User: The target is a DUF1987 domain-containing protein from a Bacteroidota bacterium.

Target sequence: MEKAIYFDATEDTPKVVLDKEKMKFEISGRSLPEDAEKFYETALNWMRNYANEPSSFTDFNINLEYFNSGSVKQVLKILITLEKVVKNGGKVSITWFYNQDDELMEIKGQEIKSILKIPFHLKIIE

Starting nanobody, numbered sequentially along the chain: QVQLVESGGGVVQTGDSLMLSCTVSGHTRGVRSFGWFRQTPRKQREFVAAILQIIELPIYGNSVKGRFTVSRDNAKNMVYLRMNSLKPEDTAVYFCAVASYGGKGAYRSEENDYWGQGTQVTVSS

Predicted structure:
């Protein structure tokens, strides 16, 4: 099993935490990398490996204030790996956080929910 | 109150390309996705492709991935399906569809709220 990932947030890149032992799965902050594919590559590979031997429960939290179109594709690829977690017997839940006054982020969450085959919950940050 | 009209269907040969168009009219506020489905006499309606409204991310069924491309032109209120490397198995009536709000469903026919009349595509050997 790969070591846990702990990327600190910057002004333009999110915090990323992927830790099987602590059962912590989080992407939060601002996602505006110039090369989203390169930024997310390590996290995506980690999730693909994790999905082969997942924990019994995976609770994945997304709390993004901003993200560009490249980031949404990469985040979606990461979330899709959770479909394999379910196939391998794990239970999963995704929580998509959005600020109460951020209608666009809510709509993006609804759109992503519509294409995933796993439990996906939208939650307001008050 | 969304109306969908498909065009561009026809008879082509194996290996050919074809582009389907879907004119979308009416009130599109609350639309989540624009999709393409197809139906043969033997089978229930199959998901082909969809594109999300806000994120603008294309989604493809496994049987068409790499060969078909879905796109939108918002200024013209058009949704397109470019079909390359056509096979006899692609022969079907192709429907344009719109999903509003709901759970899982861009790829599920029962989750789409509005449908076009369909356009026939026939791929000969």
């Amino acid at each position: 099993m790969e070591k846990a990932i702990y990327f600190d947030a910057t002004e333009d890149t999110p915090k990323v935490v992927l830790d099987k032992e602590k059962m912590k799965f989080e992407i939060s902050g601002r996602s505006l990398p110039e090369d989203a594919e390169k930024f997310y590559e390590t996290a995506l590979n980690w999730m693909r490996n994790y999905a082969n031997e997942p924990s019994s429960f995976t609770d994945f939290n997304i709390n993004l204030e901003y993200f560009n179109s490249g980031s949404v594709k990469q985040v979606l690829k990461i979330l899709i790996t959770l479909e394999k977690v379910v196939k391998n017997g794990g239970k999963v839940s995704i929580t998509w956080f959005y600020n109460q006054d951020d209608e666009l982020m809510e709509i993006k969450g609804q759109e992503i929910k519509s294409i995933l085959k796993i439990p996906f919950h939208l939650k307001i940050i008050e | 109150q969304v109306q969908l009209v498909e065009s561009g269907g026809g008879v082509v040969q194996t290996g050919d390309s074809l582009m389907l168009s879907c004119t979308v009219s009416g009130h599109t506020r609350g639309v989540r996705s624009f999709g393409w489905f197809r139906q043969t006499p033997r089978k229930q309606r199959e998901f082909v492709a969809a594109i999300l409204q806000i994120i603008e991310l294309p989604i493809y069924g496994n049987s068409v991935k790499g060969r078909f491309t879905v796109s939108r032109d918002n200024a013209k209120n058009m949704v397109y399906l470019r079909m390359n490397s056509l096979k006899p198995e692609d022969t079907a009536v192709y429907f344009c569809a719109v999903a509003s709000y709901g759970g899982k469903g861009a790829y599920r026919s029962e989750e789409n709220d509005y449908w076009g009349q369909g356009t026939q595509v026939t791929v000969s050997s």

All structures and binding effects here are computed predictions, not measurements.

The first step combines p.Leu52His and p.Lys104Phe in the nanobody. Leu52 in CDR2 rests against the target's Glu111 and Ile115, while Lys104 in CDR3 only grazes its Lys113, Ser114 and Leu116. What happens?

Advisor: Predicted affinity is lower, so the starting design remains the incumbent. The variant cannot be placed reliably, leaving its contacts unknown. Polar histidine may suit the target's Ile115 poorly, or phenylalanine may be awkward at the interface's edge; the pair cannot separate these explanations.

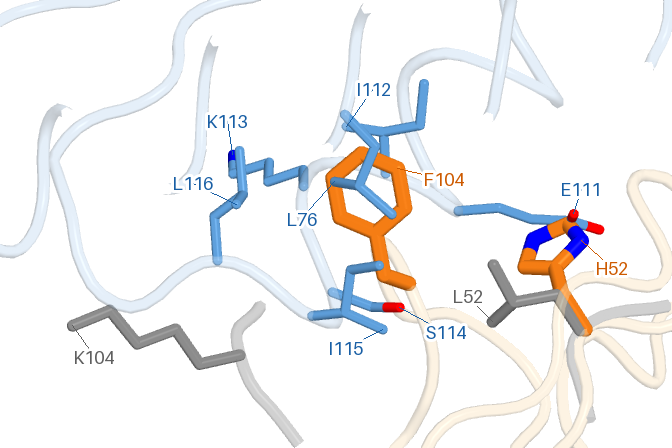
Changes p.Leu52His and p.Lys104Phe, overlaid on the earlier pose near the target's Glu111 to Leu116, with old side chains gray, new ones orange and target residues blue. Each close-up shows one of several predicted models, with close polar atoms joined by dashes; the text follows the consensus of the predictions, so the two can differ.

User: What about p.Ile54Val with p.Leu57Ile, both in CDR2? Ile54 contacts the target's Ile107, Lys108 and Glu111, with a backbone hydrogen bond to Glu111. Leu57 just brushes the target's Leu76 and Ile115.

Advisor: This pair outperforms the incumbent in silico and replaces it. Val54 keeps the same contacts, and Ile57 settles against the target's Val72, Lys73 and Leu76. Elsewhere, the nanobody's Tyr101 stops packing against target Gln110, and its Gly105 loses a backbone hydrogen bond with target Ser114. Isoleucine's earlier branching may fit that helical patch better, although neither change is isolated.

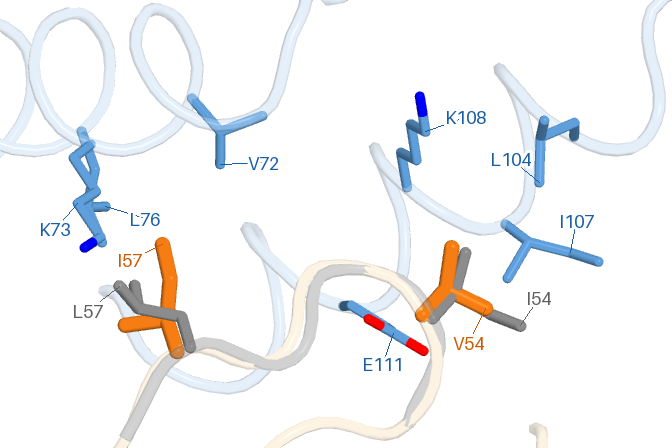
Changes p.Ile54Val and p.Leu57Ile beside the target's Val72, Lys73, Leu76, Ile107, Lys108 and Glu111.

User: Next is p.Val54Thr, at the valine lying against the target's Ile107, Lys108 and Glu111. How does it fare?

Advisor: Predicted affinity is about the same, and Val54 stays. Threonine keeps the backbone bond and the contacts with the target's Ile107 and Lys108, but trades packing against Glu111 for another hydrogen bond to it. It resembles valine in shape, and the new bond may just repay the cost of taking its hydroxyl out of water.

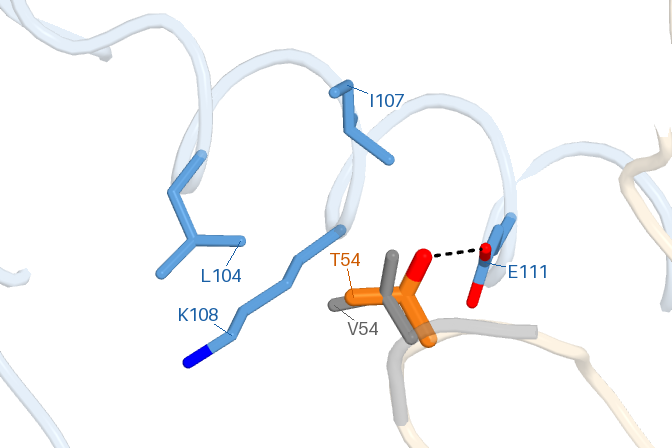
Change p.Val54Thr among the target's Leu104, Ile107, Lys108 and Glu111.

User: And p.Ile57Thr, where isoleucine sits against the target's Val72, Lys73 and Leu76?

Advisor: That is expected to reduce affinity, so Ile57 is kept. No dependable binding pose emerges. Threonine is shorter and more polar, and probably covers this largely nonpolar patch less well.

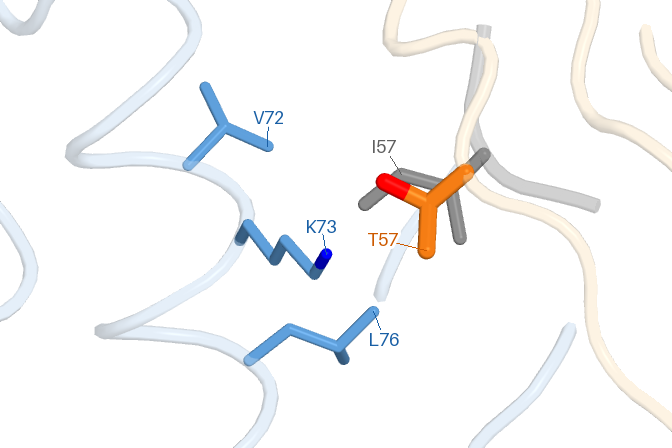
Change p.Ile57Thr facing the target's Val72, Lys73 and Leu76.

User: What does p.Leu52Arg do? The leucine touches the target's Glu111 and Ile115.

Advisor: It is computed to be strongly unfavorable, and Leu52 remains. Again the pose is too uncertain to give contacts. A salt bridge to the target's Glu111 might seem attractive, but together with the histidine variant, this suggests the site needs nonpolar contact with Ile115 more than a complementary charge.

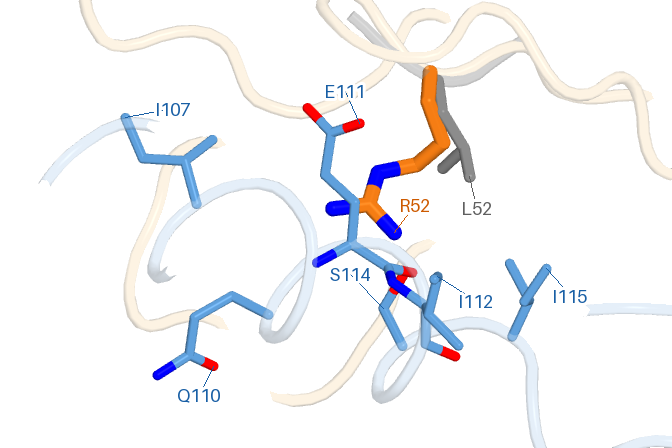
Change p.Leu52Arg, overlaid on the earlier pose near the target's Glu111, Ile112, Ser114 and Ile115.

User: In CDR3, Tyr101 now has no consistent contact with the target. What comes of p.Tyr101Val?

Advisor: The change is computed to be roughly neutral, leaving the incumbent in place. Valine only skims the target's Gln110. Neither side chain appears to contribute much in this design.

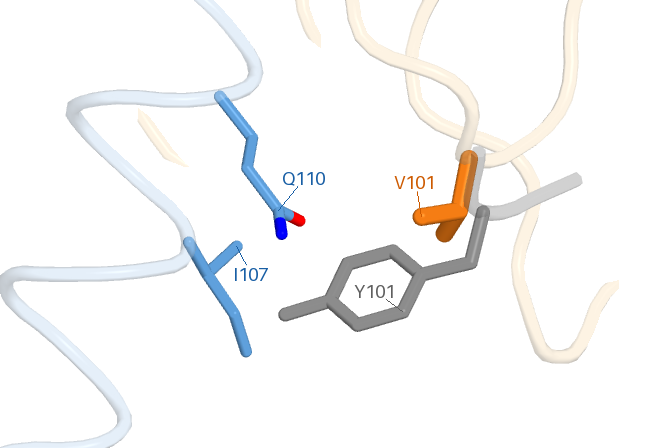
Change p.Tyr101Val near the target's Ile107 and Gln110.

User: Then comes p.Ala106Ile, also in CDR3, where alanine hardly reaches the target's Ser114.

Advisor: Predicted affinity is much higher, making this the new incumbent. Ile106 packs against the target's Ile115. The nanobody's Tyr107 gains a hydrogen bond to the backbone of that residue, and its Arg32 gains one to target Ser114 while losing packing against Glu111. A larger, branched side chain probably fills space that alanine leaves open and steadies the loop against the helix end.

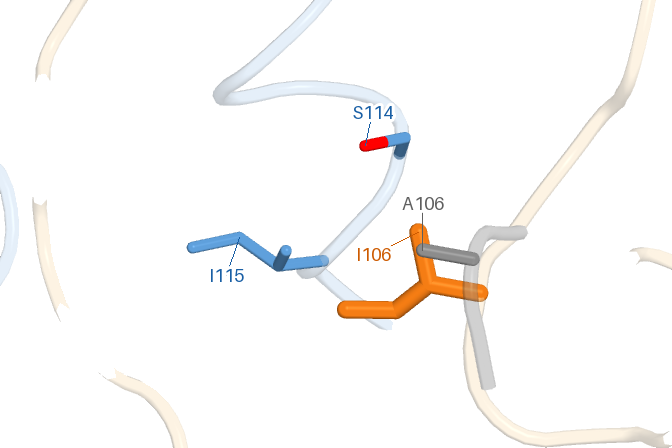
Change p.Ala106Ile beside the target's Ser114 and Ile115.

User: The neighboring Tyr107 makes that hydrogen bond and lies against the target's Ile115 and Lys117. What about p.Tyr107Phe?

Advisor: Affinity is expected to stay about level, and tyrosine is retained. Phenylalanine still contacts the target's Ile115 but loses the hydrogen bond and the Lys117 contact. In this design, the aromatic ring seems to matter more than the hydroxyl.

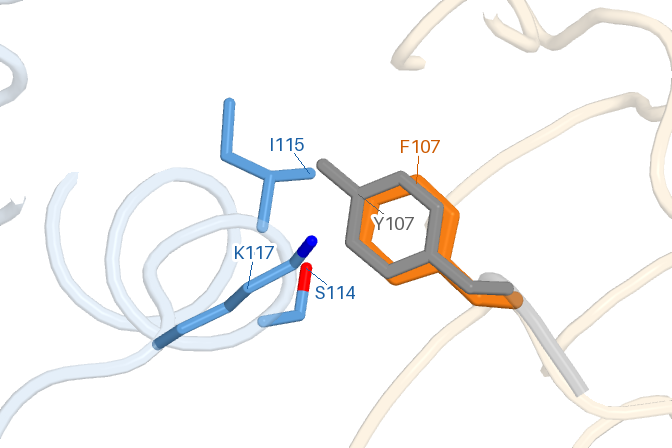
Change p.Tyr107Phe with the target's Ser114, Ile115 and Lys117.

User: Now take p.Gly105Pro with p.Ile106Val. Gly105 makes only glancing contact with the target's Ser114, and Ile106 rests on its Ile115.

Advisor: Together they are expected to enhance affinity, and both are carried forward. Pro105 stays at the margin, while Val106 shifts its packing to the target's Ser114 and forms a backbone-to-backbone hydrogen bond with it. The nanobody's Arg32 swaps its Ser114 bond for packing against target Ile107 and Glu111. Its Tyr101 loses contact with target Ile107, and its Tyr107 loses the bond to Ile115. Proline may stiffen the loop in a shape that valine suits, but the credit belongs to the pair.

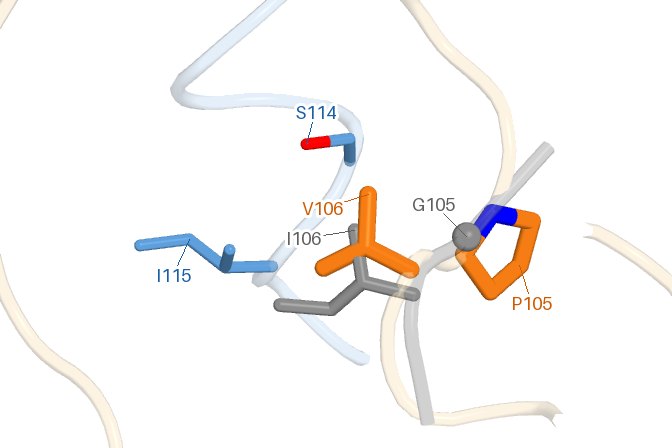
Changes p.Gly105Pro and p.Ile106Val next to the target's Ser114 and Ile115.

User: Back in CDR2, Gln53 scarcely touches the target's Glu111. How does p.Gln53Val compare?

Advisor: It outperforms the incumbent in silico and takes over. Valine's contact with the target's Glu111 is just as faint, so the contacts do not explain the gain. An effect on the loop's shape is one possibility.

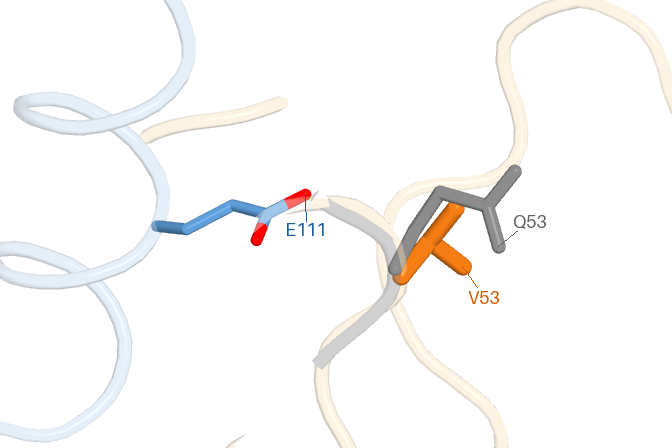
Change p.Gln53Val near the target's Glu111.

User: Consider p.Arg32Lys with p.Val54Leu. Arg32 in CDR1 now packs against the target's Ile107, and Val54 still contacts its Ile107, Lys108 and Glu111.

Advisor: This variant underperforms badly in silico, and neither change is kept. Lys32 only brushes the target's Ile107 and Glu111. Leu54 keeps the backbone bond and reaches the target's Leu104, but no longer packs against Glu111. Lysine may miss arginine's broad, flat end, or leucine may fit worse than a residue branched near the backbone.

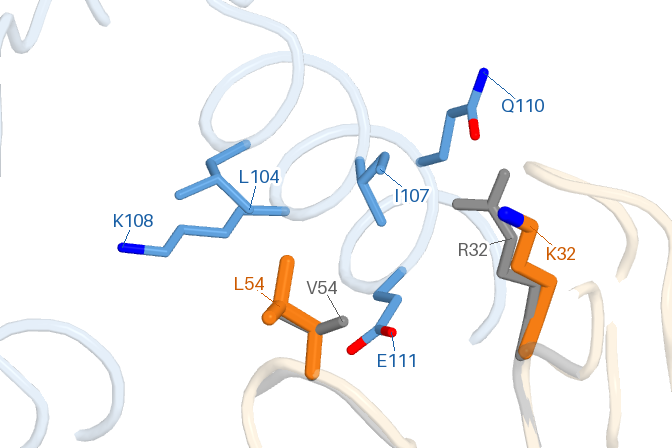
Changes p.Arg32Lys and p.Val54Leu by the target's Leu104, Ile107, Lys108, Gln110 and Glu111.

User: What if p.Arg32Lys, at that same contact with target Ile107, is paired with p.Tyr107Phe? The tyrosine lies against the target's Ile115 and Lys117 and now hydrogen-bonds to the backbone of Leu116.

Advisor: Predicted affinity is far lower, so the incumbent stands. Lys32 leaves the target's Ile107 and merely grazes Glu111. Phe107 keeps its packing without the hydrogen bond, and the nanobody's Gly103 gains a backbone bond to target Gln110. Lysine is the likelier cause, since it appears in both large drops and phenylalanine was neutral earlier. However, it is never tested alone, and the tyrosine's hydroxyl may matter more with its new partner.

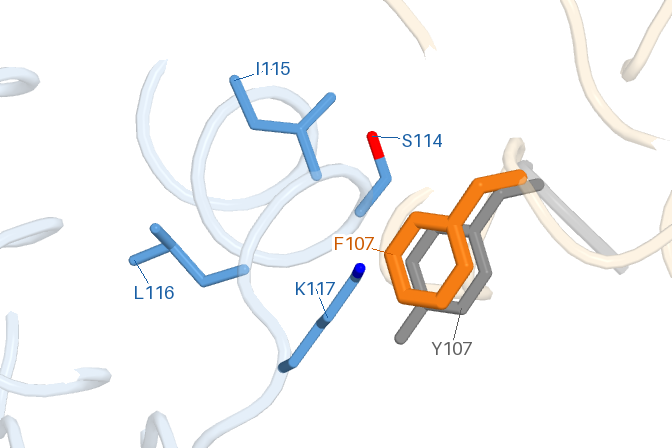
Change p.Tyr107Phe alongside the target's Ser114, Ile115, Leu116 and Lys117.

User: Another step pairs p.Ile55Val with p.Tyr107Ile. Ile55 in CDR2 touches the target's Val72, Lys108 and Glu111, with a backbone hydrogen bond to Glu111. Tyr107 has the contacts just described.

Advisor: The combination is expected to reduce affinity sharply and is dropped. Val55 keeps the bond and the contacts with target Val72 and Lys108, but loses packing against Glu111. The nanobody's new Ile107 has no lasting target contact. Losing the ring's reach plausibly accounts for much of the drop, though shortening residue 55 may contribute.

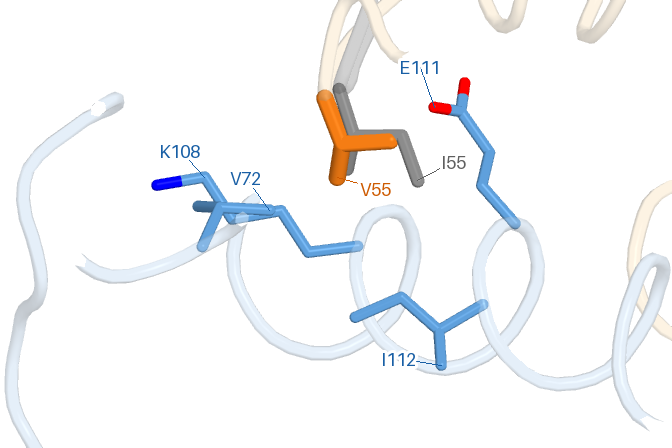
Change p.Ile55Val among the target's Val72, Lys108, Glu111 and Ile112.

User: What about p.Lys104Ile in CDR3, where lysine has only a faint contact with the target's Ser114?

Advisor: It is computed to be highly unfavorable, so Lys104 stays. Isoleucine does pack against the target's Lys113 and Ser114, but the nanobody's Ile57 loses contact with target Lys73. As the earlier phenylalanine variant also hints, this polar edge may suit a flexible, charged residue better than a hydrophobic one, which could shift the whole binder.

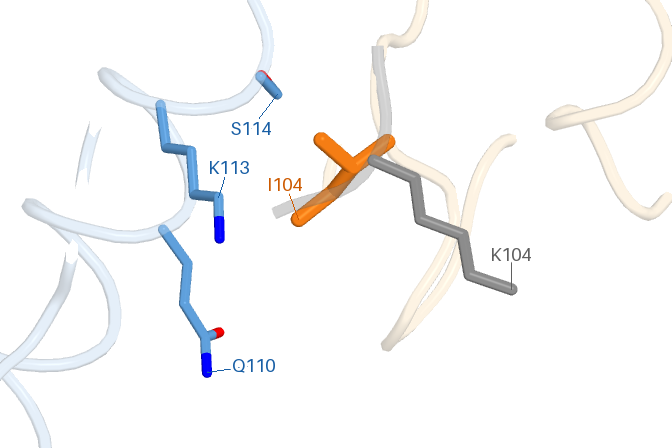
Change p.Lys104Ile near the target's Gln110, Lys113 and Ser114.

User: And p.Ser33Thr in CDR1? The serine makes no regular contact with the target.

Advisor: Predicted affinity is lower, and serine is kept. Threonine makes no regular contact either, so the interface offers no explanation. Its extra methyl group might disturb the nanobody's own packing.

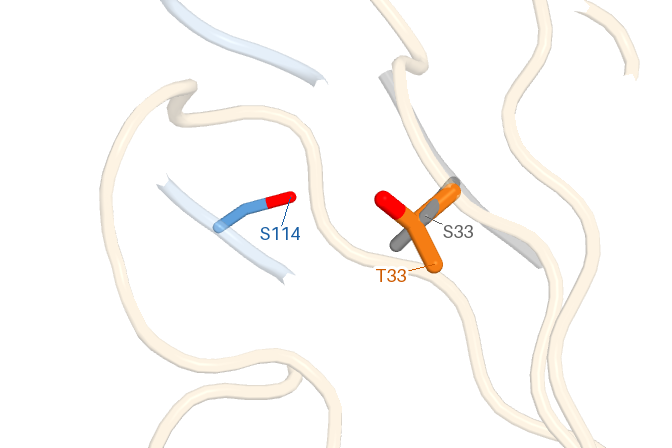
Change p.Ser33Thr with the target's Ser114.

User: Which design comes out best overall?

Advisor: The incumbent carrying p.Gln53Val, p.Ile54Val, p.Leu57Ile, p.Gly105Pro and p.Ala106Val. Its predicted affinity is much higher than the starting design's, and its interface is modelled with confidence.

Final sequence: QVQLVESGGGVVQTGDSLMLSCTVSGHTRGVRSFGWFRQTPRKQREFVAAILVVIEIPIYGNSVKGRFTVSRDNAKNMVYLRMNSLKPEDTAVYFCAVASYGGKPVYRSEENDYWGQGTQVTVSS

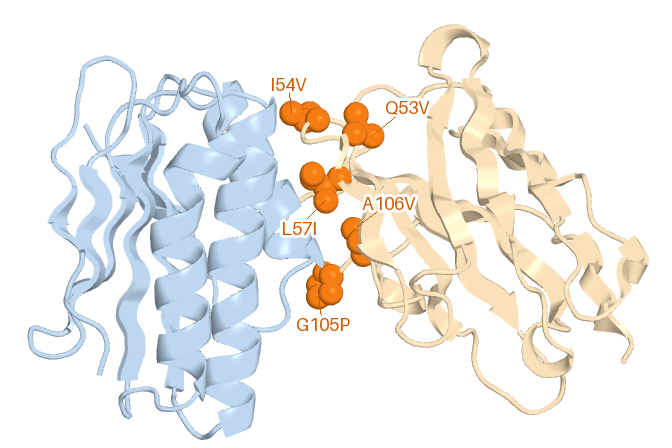
The final complex, with the target pale blue, the nanobody pale orange and side chains that differ from the start as orange spheres.

User: What does this target want from a binder?

Advisor: The predictions favor nonpolar side chains against the target's helix from Ile107 to Ile115 and the nearby Val72, Lys73 and Leu76. In the nanobody's CDR2, that means Leu52 and Ile59 against target Ile115, with Ile55 and Ile57 reaching the Val72 patch. Position 54 takes a small branched residue, valine or threonine. The backbones of 54 and 55 hydrogen-bond to target Glu111, and Val53 helps for unclear reasons.

In CDR3, they favor Pro105 with a branched Val106, and an aromatic residue at 107, most safely tyrosine, against target Ile115 and Lys117. The backbones of Gly103 and Val106 bond to target Gln110 and Ser114. In CDR1, Arg32 against target Ile107 appears worth keeping.

The predictions disfavor arginine at nanobody position 52, threonine at 33 or 57, and isoleucine at 104. On evidence from paired changes only, also avoid lysine at 32, histidine at 52, leucine at 54, phenylalanine at 104, and valine at 55 with isoleucine at 107.